Mutating an antibody Fv against a head-tail adaptor protein

The target was a bacterial head-tail adaptor protein, possibly a single domain of it.

Target sequence: MPAFSGALDLLFADPNLAQEAWHRDSEGQFTRIRIIMRRNDDVTTFGAARLVSETLRFDVRVSELPAPRPDEQILLGEETFLIQGEPIRDRERLIWTIEAAPA

Starting Fv: VH: QVQLVQSGAEVRKPGASVKVSCKASGDTLSNTWSSWVRQAPGQGLEWMGGIFPAADFTNYAQAFQGRVTITANESTSTAYMELSSLRSEDTAIYYCAREGSGGSYMKYWGAGTLVTVSS VL: DIQMTQSPSTLSASIGDRVTITCRASEGVKNYLAWYQQKPGKAPKLLIYKASTLQSGAPSRFSGSGSGTDFTLTISSLQPDDFATYYCQQSRLLALTFGGGTKLEIK

In silico complex, binder last:
Amino acid sequence: MPAFSGALDLLFADPNLAQEAWHRDSEGQFTRIRIIMRRNDDVTTFGAARLVSETLRFDVRVSELPAPRPDEQILLGEETFLIQGEPIRDRERLIWTIEAAPA
Amino acid sequence: QVQLVQSGAEVRKPGASVKVSCKASGDTLSNTWSSWVRQAPGQGLEWMGGIFPAADFTNYAQAFQGRVTITANESTSTAYMELSSLRSEDTAIYYCAREGSGGSYMKYWGAGTLVTVSS
Amino acid sequence: DIQMTQSPSTLSASIGDRVTITCRASEGVKNYLAWYQQKPGKAPKLLIYKASTLQSGAPSRFSGSGSGTDFTLTISSLQPDDFATYYCQQSRLLALTFGGGTKLEIK
């Protein structure tokens, strides 16, 4: 359905919603991706512990990143993260939801 | 294939800075990891840091954090390493190196730049 | 930083010998390990990557093995051109570290 993928592409192109990151696969190849961060709504994100390190949760389009795997790297800003666990694909196979922890 | 051409030898006094350049020819290597590695006389190889220019992402070895700055100019396919607050133990050959296809290893190496720090 | 411990630091051997050099990482690096050969006055030259893949143009007498933390470089039958210094290097997480090197000398 072109309309669904087109609407999704607009969301990921919106600089207020999505930001640039890079994925590095197990072969060392870099792929530019756009990610939409999911809010961290855990109460433990308040206070000193949340300032030290946080696990990221974000969405990325399957079209940009067909086969993300655990322990592959995410470059975001000045930091490196490792994919934790299996990425979760939505029912329509359009979006990966990924958790990544500071490397 | 790819050749890495480094700037010429440098002599500096303690406390000064030095900036070494590394130009790639034959290929852009724009989406590859570039590293700087030094080797003091009679010593082993020491990684200083690296850059992924497309993301403007740098990482530095702990021993050089705060003294080294690595930059790149993609339009000229040139990487730079600047080391500040030089001491006599910084006398070394400084190599640039770049990843090959498939990543995670340094396939291409410059011939090295001798930096001598003497009072 | 991940520490790489390479042994031995110096190895004396004769032409025709089978030579083994080892490298141990302070934490797991999977197969993100390379071996380099360096001759005096020259830049290092890539020999093996991904722990066991021989670089194009490298002699087939060189082989690498291991994964995780323990790695081995083997030269099956030492030739005169093989007297050099060998370095292992891990490259997991874009923070590279080299082993201390093994100088291979004529006995």

The site comprised strands bearing the target's Trp22, Arg24, Phe30, Asp71, Gln73 and Leu75, and loops bearing Ser26, Glu27 and Glu78. Numbering is sequential along each chain, and antibody residues are labelled heavy or light. All structures and binding outcomes here were computed, and none was measured.

Trial 1. Heavy Ala54Gly and light Tyr32Thr changed residues that rested against target Trp22 and Ser26, respectively. The variant was a poorer predicted binder than the starting design. Both smaller residues only grazed their partners, suggesting that lost packing was the cost, though neither mutation was tested alone.

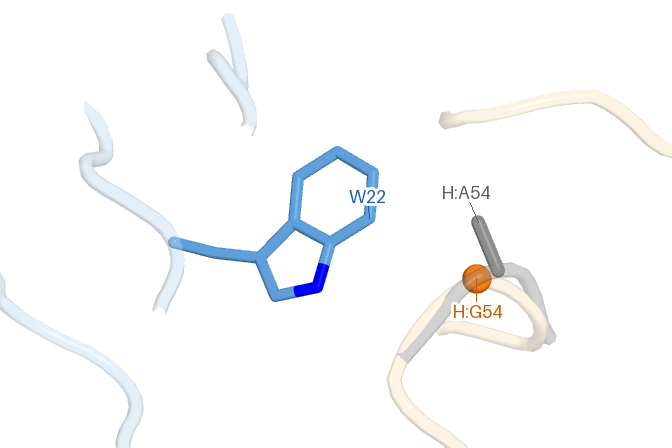
Heavy Ala54Gly beside target Trp22, with the old side chain gray, the new one orange and target residues blue. Each close-up shows one of several predicted models, with close polar atoms joined by dashes; the description keeps to bonds found in a majority of the models.

Trial 2. Heavy Phe52Ile replaced a CDR-H2 ring lying against target Trp22 and Phe30, while light Leu93Val shortened a CDR-L3 side chain touching target Leu82 and Ala103. The pair badly underperformed the starting design in silico. No reliable bound arrangement emerged, leaving no contacts to interpret. Both replacements branch near the backbone and may have fitted poorly.

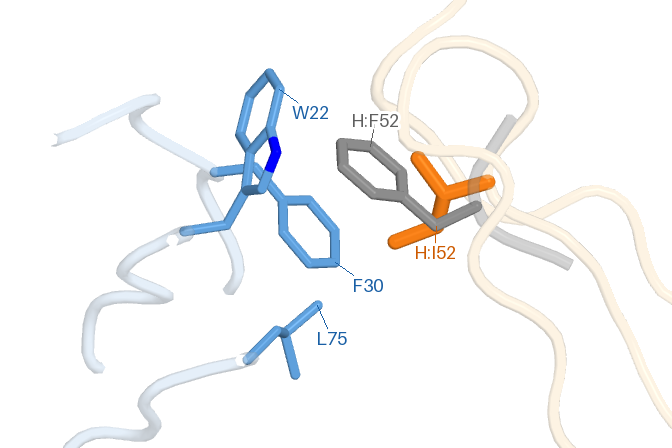
Heavy Phe52Ile laid onto the earlier design's pose, with target Trp22, Phe30 and Leu75.

Trial 3. Heavy Asp56Gly altered a CDR-H2 residue with no consistent target contact. It was predicted to be deleterious. Glycine made no steady contact either, so the interface offered no explanation, although a more flexible loop is one possibility.

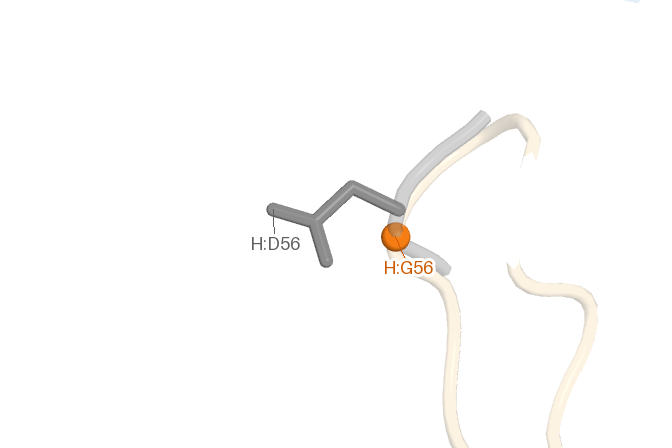
Heavy Asp56Gly, with no target residue near enough to draw.

Trial 4. Heavy Gly102Arg added a long cationic side chain in CDR-H3, where glycine had brushed target Glu27, Gly28 and Gln29. This gave a better predicted binder, which became the running best. Arginine only skimmed Glu27 and Gln29 and formed no salt bridge. General attraction to the acidic Glu27 may have contributed, but the contacts did not establish a cause.

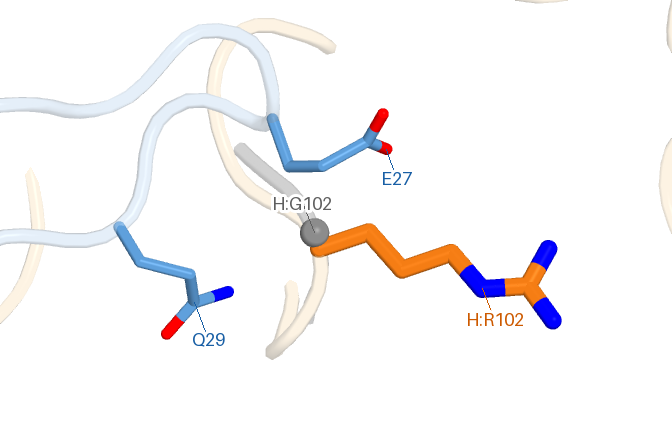
Heavy Gly102Arg near target Glu27 and Gln29.

Trial 5. Heavy Asn31Asp changed a residue lightly touching target Trp22 and Phe30, and light Tyr32Arg replaced the ring against target Ser26. Together they were expected to hurt. Aspartate grazed only Phe30, while arginine still lay against Ser26. Light Lys50 lost its packing on target Glu27, and light Leu94 on target Phe30. A charge beside the aromatic patch, or a second cation near light Lys50, may have been unfavorable.

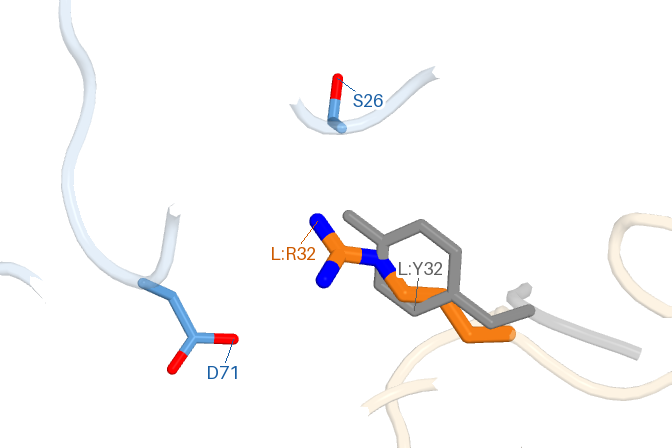
Light Tyr32Arg with target Ser26 and Asp71.

Trial 6. Heavy Phe52Ile returned with light Tyr32Asn, removing the rings that met target Trp22 and Phe30, and target Ser26, respectively. The variant underperformed the running best in silico. Isoleucine packed against Phe30 alone, asparagine scarcely reached Ser26, and light Lys50 stopped packing on target Glu27. Reduced coverage at either mutated position could account for the result.

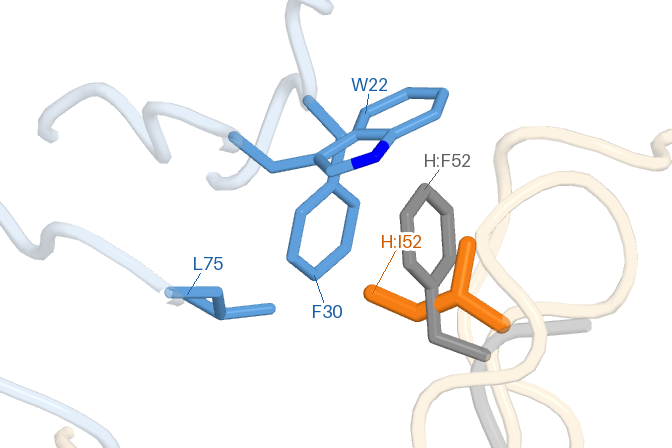
Heavy Phe52Ile with target Trp22, Phe30 and Leu75.

Trial 7. Light Ser91Thr and light Leu96Tyr both fell in CDR-L3, where serine had grazed target Arg24 and leucine had no steady partner. The pair was predicted to be beneficial and joined the running best. Threonine made no consistent contact, and light Lys50 lost its packing on target Glu27, but tyrosine hydrogen-bonded to Arg24. Its long reach and hydroxyl plausibly suited that arginine, though the two mutations were never separated.

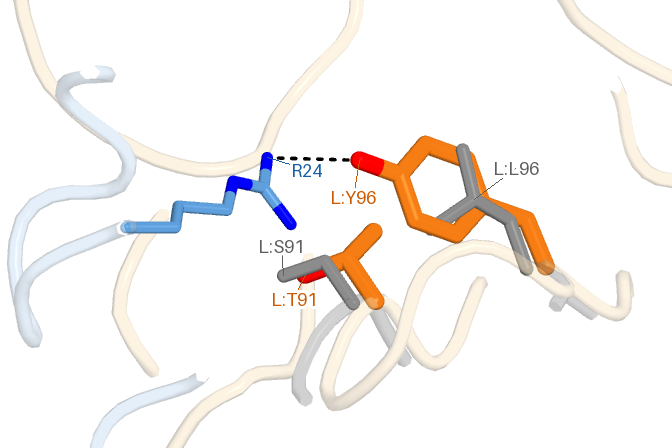
Light Leu96Tyr and light Ser91Thr around target Arg24.

Trial 8. Light Arg92Lys kept the charge of a residue that formed a salt bridge with target Asp71 and a backbone hydrogen bond to target Gln73. The result was a poorer predicted binder. Lysine held neither contact, and packing gained by light Lys50 on target Glu27 and light Leu93 on target Leu82 did not compensate. Arginine's longer reach and forked tip probably matched the aspartate better.

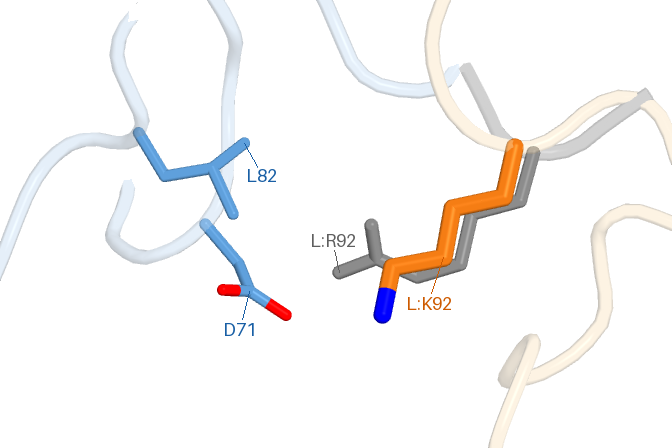
Light Arg92Lys with target Asp71 and Leu82.

Trial 9. Heavy Trp33Leu replaced a ring just touching target Phe30, and heavy Ser104Asn enlarged a residue hydrogen-bonded to target Arg24. They were expected to hurt severely. Asparagine kept the bond, and leucine grazed Arg24 and Phe30. Light Leu93 traded target Gln73 for Leu82, while heavy Phe57 lost target Glu79 and light Leu94 lost target Phe30. These scattered changes suggested a shifted fit, which either mutation could have caused.

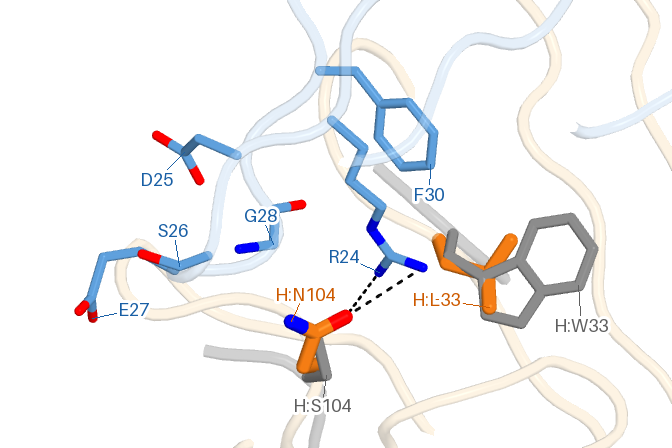
Heavy Ser104Asn and heavy Trp33Leu with target Arg24, Ser26, Glu27 and Phe30.

Trial 10. Heavy Ser104Pro altered that same hydrogen-bonding partner of target Arg24, this time alone. It was predicted to be deleterious. Proline only brushed target Arg24 and Ser26, and light Leu94 lost target Phe30, although light Leu93 gained target Leu82. The missing hydrogen bond was a likely cause, perhaps compounded by a constrained backbone.

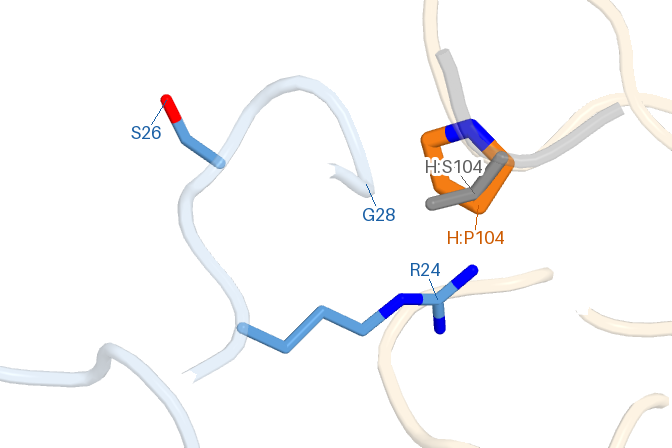
Heavy Ser104Pro with target Arg24, Ser26 and Gly28.

Trial 11. Heavy Asn31Tyr changed a residue now lying against target Trp22, and heavy Phe52Leu replaced the ring contacting target Trp22, Phe30 and Leu75. The pair outperformed the running best in silico and was carried forward. Tyrosine packed against Trp22, while leucine gave up Leu75 but held both aromatics, unlike isoleucine in trial 6. The new ring may have covered Trp22 better, but neither mutation could be credited individually.

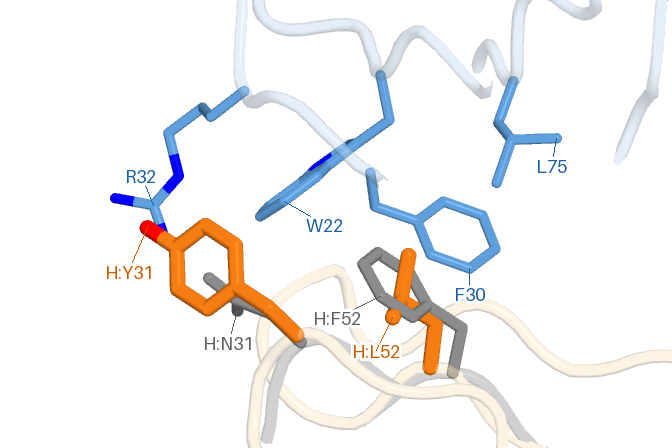
Heavy Phe52Leu and heavy Asn31Tyr with target Trp22, Phe30, Arg32 and Leu75.

Trial 12. Light Thr53Arg put a charge at a CDR-L2 position lacking any steady target contact. It was predicted to be neutral and was not kept. Arginine formed a salt bridge with target Glu27, and light Lys50 gained a hydrogen bond to the target's Ser26 backbone. Such polar contacts may only have repaid the cost of displacing water.

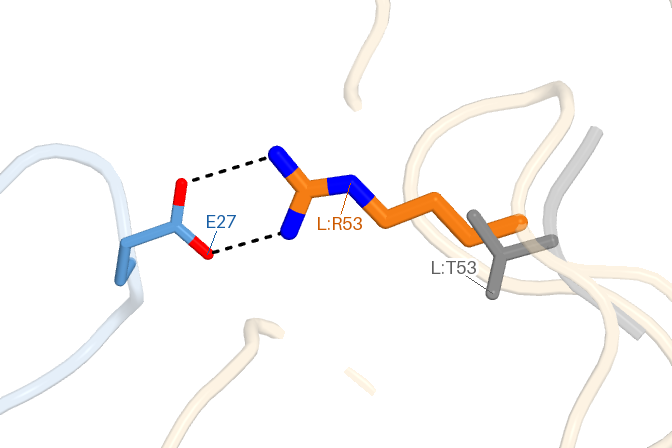
Light Thr53Arg beside target Glu27.

Trial 13. Heavy Gly103Ile changed a residue bonded backbone to backbone with target Glu27, and light Arg92Lys again replaced the partner of target Asp71 and Gln73. The combination was expected to hurt. Isoleucine merely grazed Glu27, and lysine kept the Gln73 bond without the salt bridge. Light Tyr32 lost its hydrogen bond to target Ser26, and light Leu93 its packing on Gln73. Isoleucine may have crowded the loops, but lysine alone had already been unfavorable.

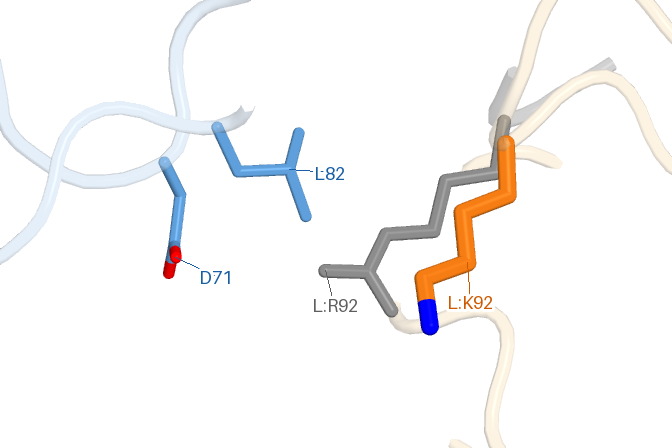
Light Arg92Lys alongside target Asp71 and Leu82.

Trial 14. Heavy Phe57Thr removed a ring spread across target Leu75, Glu78 and Glu79, while heavy Ser101Gly trimmed a residue grazing target Gln29. This was a far poorer predicted binder. Threonine hydrogen-bonded to the target's Gly77 backbone and glycine's backbone bonded to Gln29, but light Tyr32 lost its bond to target Ser26. The new bonds probably could not replace the ring's broad packing, though glycine may also have loosened CDR-H3.

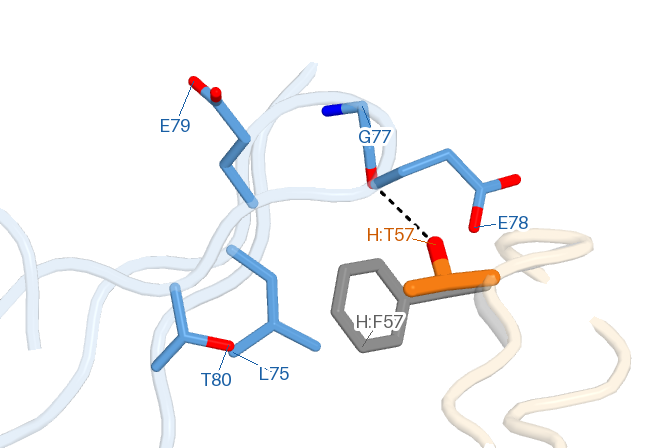
Heavy Phe57Thr with target Leu75, Gly77, Glu78 and Glu79.

Trial 15. Light Tyr32Pro replaced a residue that packed on target Ser26 and hydrogen-bonded to its backbone, and light Leu94Thr changed one nestled against target Arg24, Phe30 and Leu75. The variant underperformed in silico. Proline had no steady contact, and threonine only skimmed target Arg24, Phe30 and Gln73. Both seemed too short to replace the lost packing.

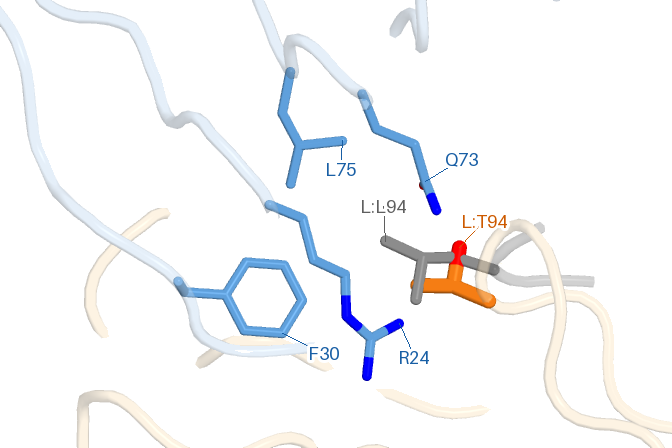
Light Leu94Thr with target Arg24, Phe30, Gln73 and Leu75.

Trial 16. Heavy Leu52Ser changed the residue covering target Trp22 and Phe30, and heavy Ser101Thr enlarged one brushing target Gln29. The pair was predicted to be strongly deleterious. The complex could not be modelled with confidence. A small polar serine probably left the aromatic patch uncovered, though a contribution from threonine could not be excluded.

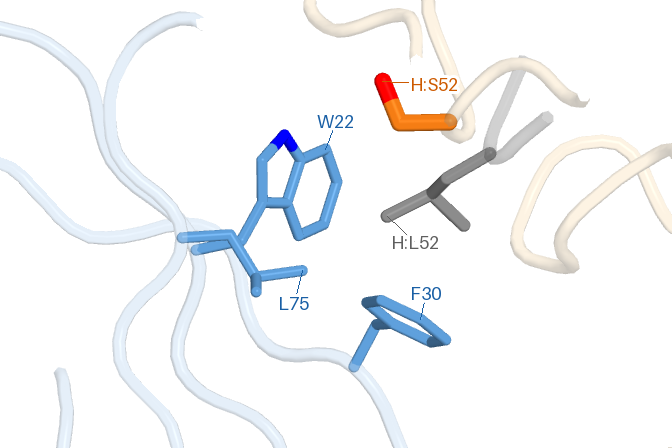
Heavy Leu52Ser with target Trp22, Phe30 and Leu75.

The overall best came from trial 11 and carried heavy Asn31Tyr, Phe52Leu and Gly102Arg with light Ser91Thr and Leu96Tyr. It was a far better predicted binder than the start, with a confidently modelled interface.

Final Fv: VH: QVQLVQSGAEVRKPGASVKVSCKASGDTLSYTWSSWVRQAPGQGLEWMGGILPAADFTNYAQAFQGRVTITANESTSTAYMELSSLRSEDTAIYYCAREGSRGSYMKYWGAGTLVTVSS VL: DIQMTQSPSTLSASIGDRVTITCRASEGVKNYLAWYQQKPGKAPKLLIYKASTLQSGAPSRFSGSGSGTDFTLTISSLQPDDFATYYCQQTRLLAYTFGGGTKLEIK

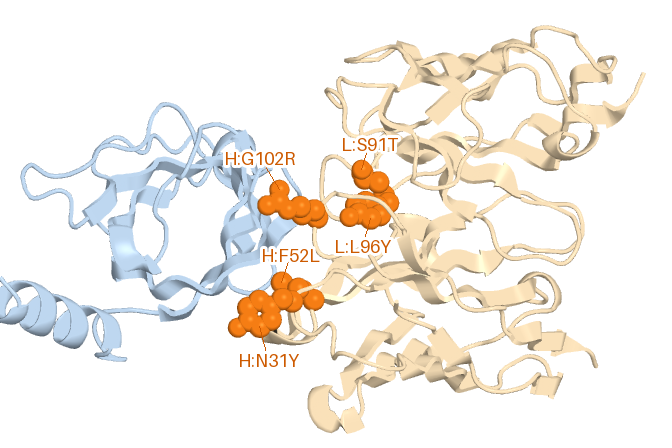
The final complex, with the target pale blue, the binder pale orange and side chains differing from the start as orange spheres.

The predictions favored nonpolar cover for target Trp22, Phe30 and Leu75, supplied by heavy Tyr31, Trp33, Leu52, Ala54, Ala55 and Phe57 and light Leu94. Target Arg24 was best served by an acid, heavy Glu99, and two hydroxyls, heavy Ser104 and light Tyr96. Target Asp71 paired with light Lys30 and Arg92, the latter preferred over lysine. Around target Ser26 and Glu27, the favored arrangement was light Tyr32, cations at light 50 and heavy 102, and a backbone bond from heavy Gly103.

The predictions argued against glycine at heavy 56, proline at heavy 104 and, on evidence from paired mutations only, replacing light Tyr32, putting isoleucine or serine at heavy 52, or shrinking heavy Trp33, heavy Phe57 or light Leu94. An extra salt bridge to target Glu27 brought no predicted gain.